# Editing a minibinder against a Rieske domain-containing protein

A tyrosine on one strand of the target, a bacterial Rieske domain-containing protein, offered its aromatic ring to a cluster of nonpolar side chains from an 87-residue minibinder. All structures and binding outcomes described here were computed, and none was measured.

Target sequence: MDHVKMAHVSEFQEERYKTITLLGRHIGIFRRDDGSFFAVEISCKHQGANLLAGYHGGTIVACPRHYWQYDLESGHCLNHESVPLRHYGVRREGDDILVTITPVD

Starting binder: QSEFEREVLAELRAVGLEEDYLRGPADPDDPREVYVPGGAAPRRFASAEEAIAFLERQVEIWALFGPPMEHMKRIYELQLERVRELQ

The predicted pose of the binder on its target:
């Protein structure tokens, strides 16, 4: 699976996340409490709004347009019957954070 | 129009969802129908018990967001109270 360096661990000292665009897809890279990382698409499945432009706390976010809720870690929509958000593989090489160029789920 | 519907519409107006609701309102007398923003129609549960469980979970989740999302919490609280009254 092809990976691309998209972040450095130093970028997550104060902010627990970073947003990137990869092949036209909006992806969030998140640091967990244990120091591991995950990467997930952050466009709402309803109408494509930026899930991180709205309200969020921890791993549950709400879309700013119609408040579709997602658990970012599982990808599941919590209040509508929707396909889940897709995840990208994350690998560390030293302090570099690499992300797959296509979803892994 | 019932007091329940007036209260729900007031909360929806505060978050800009009044028109969304009017396109697909839940029947206020059916304990299995729940309004959820962004749906083409109300969500219909197999039972009032399942609707209550969903509504309780939604109230818990929106409470985690705190004051910015108080109107969303109230929308689900009002529906929860209504479904419980119909039982």
């Amino acid at each position: 699976m092809d990976h691309v360096k998209m972040a450095h661990v130093s970028e997550f000292q104060e902010e627990r996340y970073k947003t990137i665009t990869l092949l036209g897809r909006h992806i969030g890279i998140f640091r967990r409490d244990d120091g591991s990382f995950f990467a997930v698409e952050i466009s709402c499945k309803h109408q494509g709004a930026n899930l991180l432009a709205g309200y969020h706390g921890g791993t549950i976010v709400a879309c700013p347009r119609h408040y579709w809720q997602y658990d970012l870690e599982s990808g599941h929509c919590l209040n509508h019957e929707s396909v889940p958000l897709r995840h990208y593989g994350v690998r560390r090489e030293g302090d570099d954070i690499l992300v797959t160029i296509t979803p892994v789920d | 129009q019932s007091e329940f519907e007036r209260e729900v519409l007031a909360e929806l107006r505060a978050v800009g969802l009044e028109e969304d609701y009017l396109r697909g309102p839940a029947d206020p007398d059916d304990p299995r129908e729940v309004y959820v923003p962004g749906g083409a129609a109300p969500r219909r549960f197999a039972s009032a018990e399942e609707a209550i469980a969903f509504l309780e979970r939604q109230v818990e989740i929106w409470a985690l967001f705190g004051p910015p999302m108080e109107h969303m919490k109230r929308i689900y609280e009002l529906q929860l109270e209504r479904v419980r009254e119909l039982q």

That tyrosine was Tyr67, and binder Val15, Leu17, Trp62, Met69 and Met72 gathered around it. The binder's third helix lay against the target's strands, while its loop bearing Val36 to Arg43 reached target His46, His66, Trp68, Asn79 and His80. Edits always refer to the binder, and each variant was made from the running best and compared with it.

## I61N and M72Y

I61N with M72Y gave a worse predicted binder. In helix 3, binder Ile61 had only grazed target Ile60, Gln69 and Leu78, whereas asparagine lay against Gln69 and hydrogen-bonded to it. In helix 4, the new tyrosine kept methionine's contact with target Tyr67. A new hydrogen bond may not repay the cost of stripping water from polar groups, though either edit could have been responsible. The starting design stayed.

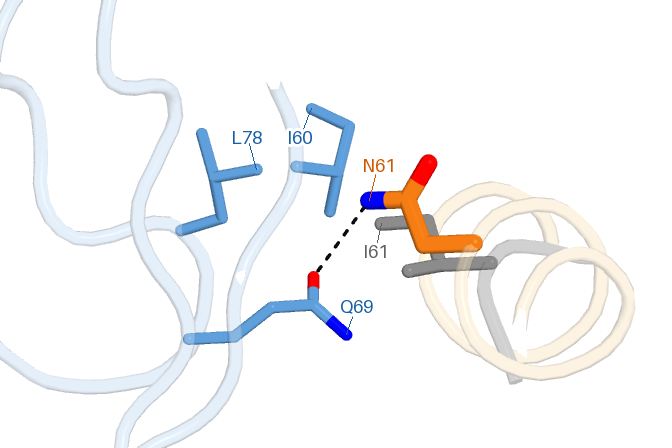
I61N beside target Ile60, Gln69 and Leu78, with the old side chain gray, the new one orange and target residues blue. Dashes in these pictures mark polar contacts in a single prediction; the description keeps to bonds found in a majority of the models.

## V15Y and P67E

Given V15Y and P67E, the binder was predicted to bind the target better. Position 15, in helix 1, rested against target Tyr67 before and after, and a ring plausibly offered more surface than valine. Binder loop position 67 had no lasting target contact as proline or glutamate. The effects were not separated, and both edits were carried forward.

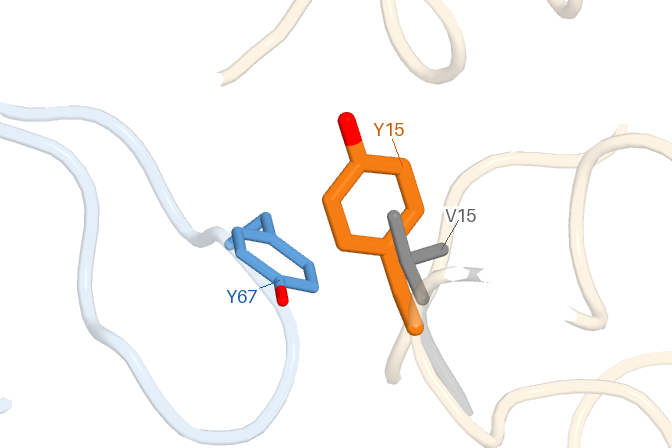
V15Y beside target Tyr67.

## G38R, I61M and F65Y

With G38R, I61M and F65Y, predicted affinity fell far below that of the running best. The backbone of binder Gly38 had hydrogen-bonded to target His46, and binder Ile61 had touched target Ile60, Gln69 and Leu78. Binder Phe65, in helix 3, had covered target Tyr55, Ile60, Val61 and Ala62. Every replacement was longer, so crowding was possible, but the variant could not be placed reliably and was dropped.

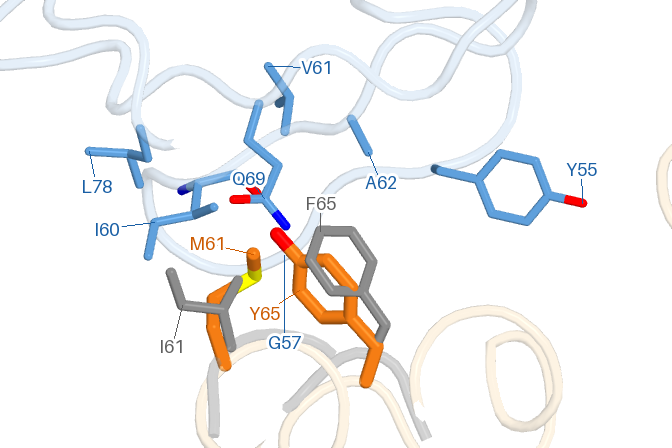
F65Y and I61M overlaid on the earlier pose, with target Tyr55, Ile60, Val61, Ala62, Gln69 and Leu78.

## Y15N, G39S and W62D

Following Y15N, G39S and W62D, the modelled complex was far less stable, and no dependable binding arrangement emerged. Binder Tyr15 and Trp62 had both leaned on target Tyr67, with the helix 3 tryptophan also meeting target Ala62 and Gln69. Binder Gly39 had merely brushed target His80. Trading the rings for small polar groups probably removed useful nonpolar packing. Nothing was kept.

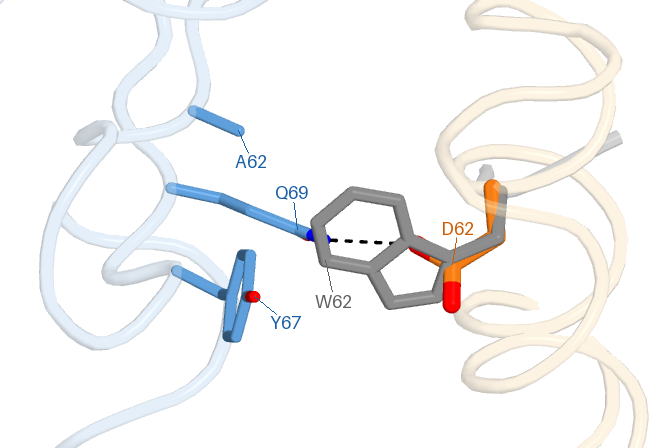
W62D beside target Ala62, Tyr67 and Gln69.

## Y15F, R43V and F65Y

For the Y15F, R43V and F65Y variant, predicted binding deteriorated sharply. Its position on the target was uncertain, and it was discarded. Binder position 15 lost a hydroxyl near target Tyr67, and valine had no side-chain donor to replace binder Arg43's hydrogen bond to the target Asn79 backbone. F65Y again brought a hydroxyl to a largely nonpolar patch, where it may have lacked room or a partner.

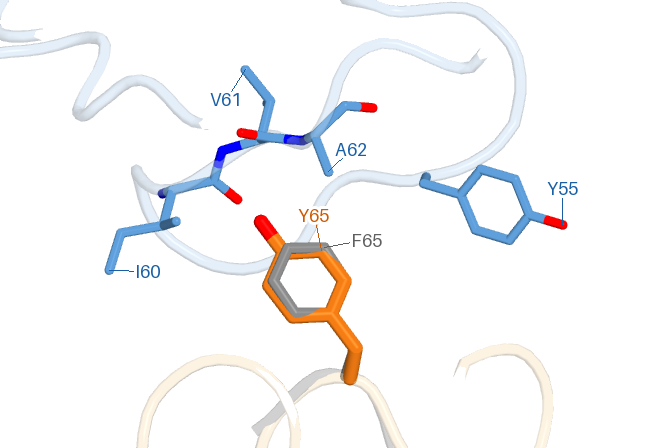
F65Y overlaid on the earlier pose, with target Tyr55, Ile60, Val61 and Ala62.

## G38H and R43H

Next came G38H and R43H, and computed affinity worsened greatly. Binder His38 lay against target His66 but lacked glycine's backbone bond to target His46, while binder His43 preserved the bond to target Asn79. Elsewhere, binder Tyr15 and Leu17 left target Tyr67, and binder Val36 left target Asn79. These scattered losses suggested that changing the loop had shifted how the binder sat. The running best stood.

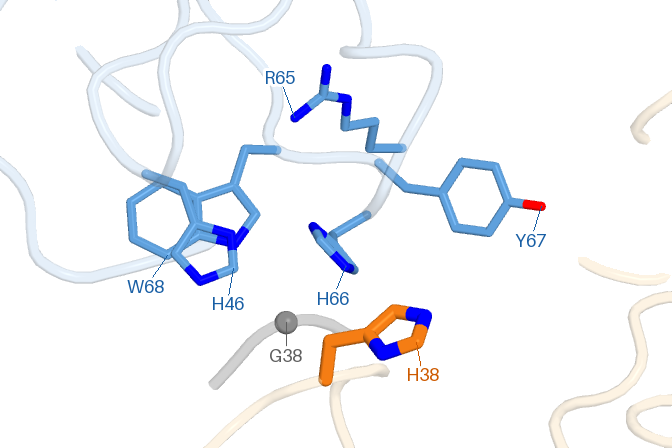
G38H among target His46, Arg65, His66, Tyr67 and Trp68.

## Y15F, V36F and W62F

Y15F, V36F and W62F made a far worse predicted binder. Binder Phe62 only skimmed target Gln69, giving up tryptophan's contacts with target Ala62 and Tyr67, and binder Phe15 and Leu17 also came away from Tyr67. Binder Phe36 touched target His80 but lost Asn79, and the loop's backbone bonds to target His46 and His80 disappeared. Keeping rings at binder positions 15 and 62 was evidently insufficient in this combination, which was set aside.

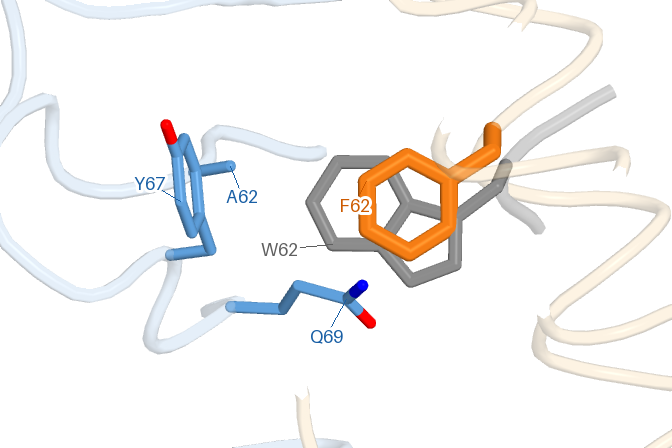
W62F beside target Ala62, Tyr67 and Gln69.

## A26V, M69L and E81A

Once given A26V, M69L and E81A, the binder was expected to bind better. Only loop position 69 touched the target, meeting its Tyr55 and Tyr67 as either methionine or leucine. Positions 26, in a loop, and 81, in helix 4, made no regular contact. Binder Pro37 gained target Tyr67 and binder Phe65 gained target Gly57, while binder Ile61 lost target Gln69 and binder Trp62 lost target Ala62. The less flexible leucine may have fitted the tyrosines better, though it was not tested alone. All three edits were kept.

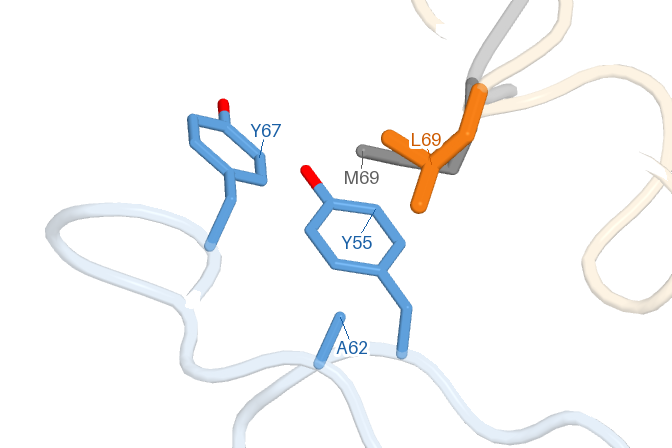
M69L beside target Tyr55, Ala62 and Tyr67.

## G24S, E33Q and Y76F

G24S, E33Q and Y76F raised predicted affinity relative to the running best. Neither the loop positions 24 and 33 nor position 76 in helix 4 consistently touched the target, before or after. Binder Gly38 gained a backbone hydrogen bond to target Trp68, and binder Ile61 exchanged target Ile60 for Gln69. The contacts did not directly explain the gain, which may have come through the binder's own fold. All three edits were carried forward.

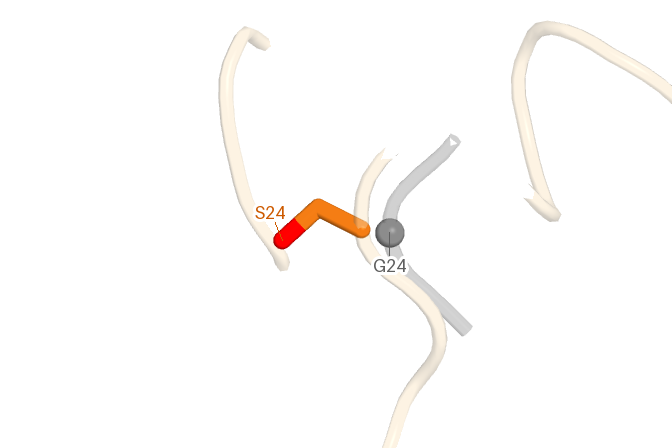
G24S, with no target residue near enough to draw.

## G38S, F65Y and P68L

After G38S, F65Y and P68L, the complex was predicted to be far less stable, with no trustworthy placement. Binder Gly38 had bonded to target Trp68, binder Pro68 had rested on target Tyr55, and binder Phe65 had spanned target Tyr55 to Gly57 and Ile60 to Ala62. That close fit might have left little space for a hydroxyl, although replacing glycine and proline could also have reshaped their loops. The edits were dropped.

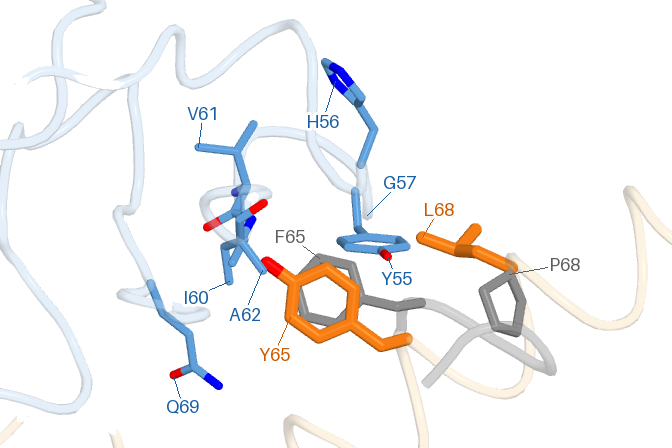
F65Y and P68L overlaid on the earlier pose, with target Tyr55 to Gly57 and Ile60 to Ala62.

## W62H and F65Y

For the W62H and F65Y variant, computed binding deteriorated greatly. No convincing complex was found, and neither edit was kept. Histidine offered a smaller, more polar ring where binder Trp62 had met target Tyr67 and Gln69. The recurrence of F65Y with different companions strengthened the suspicion against it without proving the case.

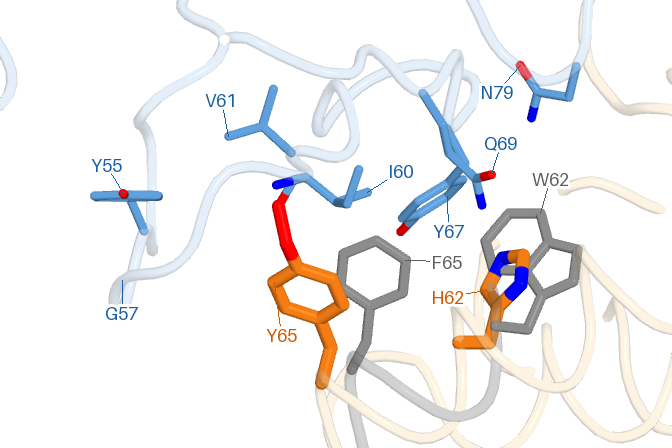
F65Y and W62H with target Tyr55, Ile60, Val61, Tyr67 and Gln69.

## Y15F, R43Q and L64R

Y15F, R43Q and L64R were tried, and predicted affinity worsened. Binder Phe15 stayed on target Tyr67. In helix 3, binder Arg64 pressed against target Ile60, which leucine had only grazed. Binder Gln43 held the bond to the target Asn79 backbone but, being neutral, lost arginine's salt bridge with target Glu81. That loss, or a new charge beside nonpolar Ile60, may have contributed. The running best was unchanged.

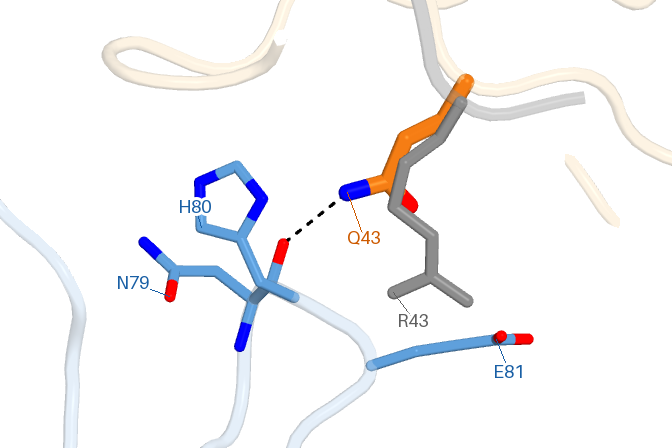
R43Q beside target Asn79, His80 and Glu81.

## R43H, I61T and L69F

R43H, I61T and L69F yielded a much worse predicted binder. Binder His43 bonded to target Asn79 and touched His80, but lacked the bridge to Glu81. Binder Thr61 lost target Leu78, and binder Phe69 lost target Tyr55. The backbone bond of binder Gly38 also switched from target Trp68 to His46. Poorer nonpolar packing and a displaced loop were plausible causes, and the variant was discarded.

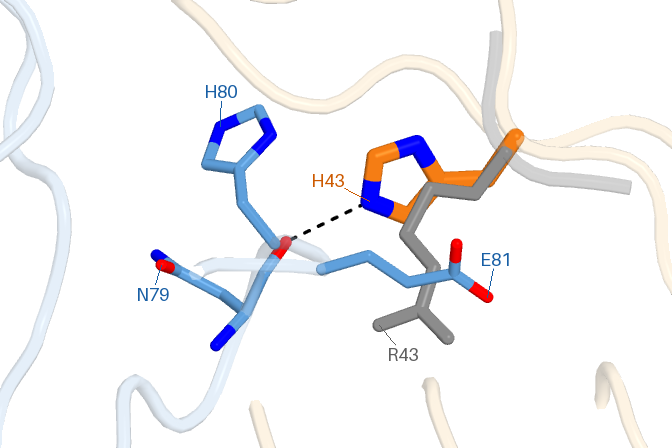
R43H beside target Asn79, His80 and Glu81.

## V36N, R43Q and W62S

Given V36N, R43Q and W62S, the binder was expected to bind far worse. It had no well-defined position and was not kept. Asparagine added polarity where binder Val36 had met target Asn79 and His80, and glutamine removed the charge facing target Glu81. Serine was probably much too small to replace tryptophan across target Tyr67 and Gln69.

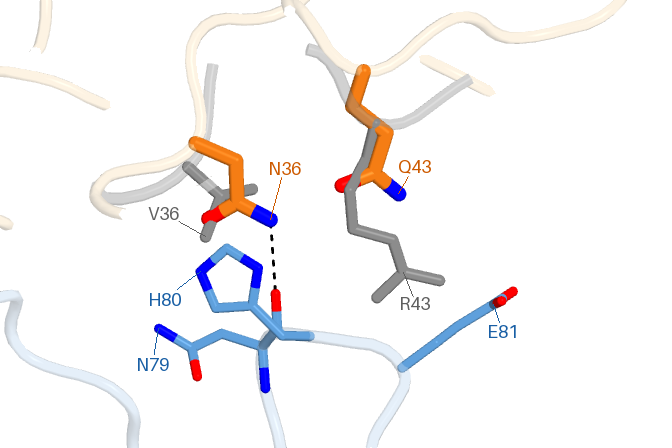
V36N and R43Q beside target Asn79, His80 and Glu81.

## V36T, G38N and R43A

V36T, G38N and R43A left predicted affinity about level with the running best, which was retained. Binder Thr36 only brushed target Asn79 and His80, and binder Ala43 gave up arginine's interactions. Binder Asn38, however, kept the backbone bond to target Trp68, settled against target His66 and hydrogen-bonded to its backbone. These gains may have offset the losses. In this combination, neither Gly38 nor Arg43 was indispensable to the binder.

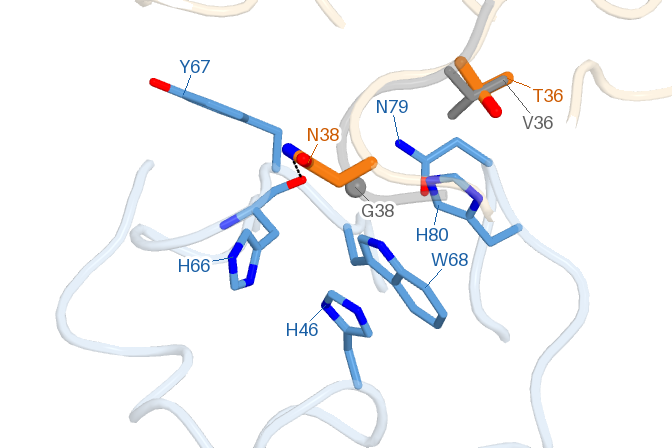
G38N and V36T with target His66, Trp68, Asn79 and His80.

## Q58H and L64S

Following Q58H and L64S, both in helix 3, the modelled complex was much less stable. Binder Gln58 had hydrogen-bonded to target Gln69 and the Leu78 backbone, but histidine kept only the Gln69 bond. Binder Ser64 lost leucine's faint contacts with target His56, Gly57 and Ile60, and binder Ile61 came off target Gln69 and Leu78. Glutamine's amide, able to donate and accept together, may have helped seat the helix. Neither edit was kept.

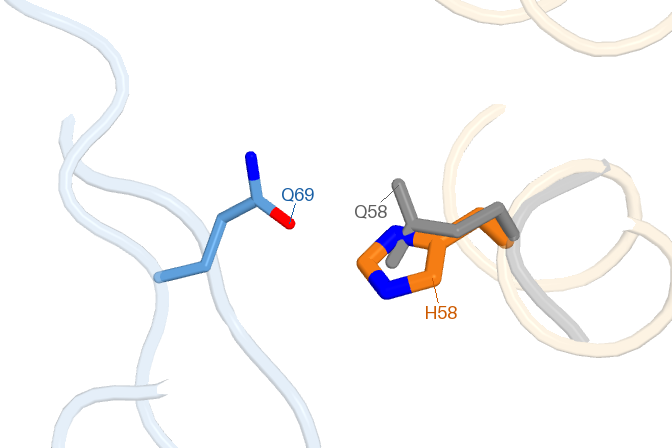
Q58H beside target Gln69, with the old binder overlaid on the new pose.

## V36A, R43A and Q58A

For the V36A, R43A and Q58A variant, predicted binding deteriorated severely. It could not be positioned with confidence and was dropped. Methyl groups replaced the side chains that had engaged target Gln69 and the target loop from Leu78 to Glu81. Since R43A had been tolerated in other company, trimming binder Gln58 or Val36 may have mattered more, or the losses may have accumulated.

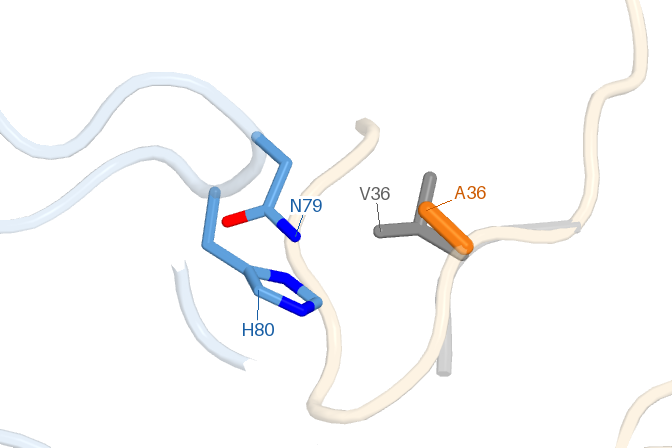
V36A overlaid on the earlier pose, with target Asn79 and His80.

## R43K, F54L and I61E

With R43K, F54L and I61E, computed affinity worsened greatly, and no reliable complex emerged. Lysine kept the positive charge but lacked arginine's branched hydrogen-bonding tip. In helix 3, F54L removed a ring from beside target Asn79, while I61E put a charge where isoleucine had met target Gln69 and Leu78. Burying that charge could have been costly. These edits were not adopted.

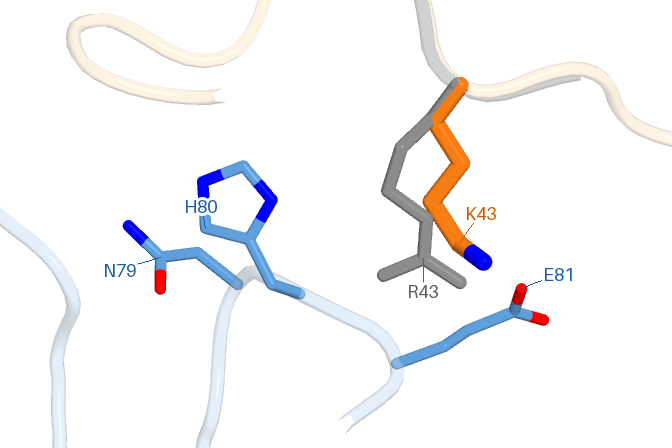
R43K overlaid on the earlier pose, with target Asn79, His80 and Glu81.

## The resulting design and what the target wants

Best design overall: QSEFEREVLAELRAYGLEEDYLRSPVDPDDPRQVYVPGGAAPRRFASAEEAIAFLERQVEIWALFGEPLEHMKRIFELQLARVRELQ

This design carried V15Y, G24S, A26V, E33Q, P67E, M69L, Y76F and E81A. It was predicted to bind far better than the start, through a confidently modelled interface.

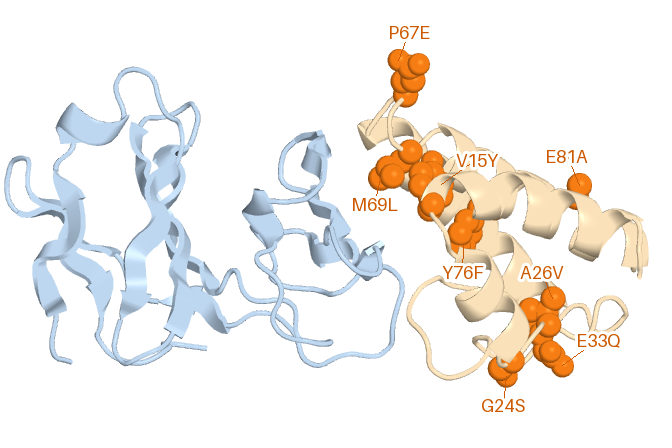
The whole final complex, with the target pale blue, the binder pale orange and side chains that differ from the start as orange spheres.

The predictions favored nonpolar and aromatic cover for target Tyr67, supplied by binder Tyr15, Leu17, Pro37, Trp62, Leu69 and Met72, with binder Pro68 and Leu69 meeting target Tyr55. In the binder's third helix, they favored Phe65 on the patch around target Ile60, a large ring at 62, nonpolar Ile61 beside target Leu78, Phe54 against target Asn79, and the Gln58 amide linking target Gln69 and Leu78.

In the binder loop, they favored backbone hydrogen bonds from positions 37 and 38 to target His80 and Trp68, a compact side chain at 36, and arginine at 43 facing target Glu81, although Thr36, Asn38 and Ala43 together did about as well.

Because edits always came in groups, the cautions remain inferences. The predictions argued against tyrosine at binder position 65, smaller residues at 62, polar or charged ones at 61, bulky ones at 36 or 38, and giving up the glutamine at 58.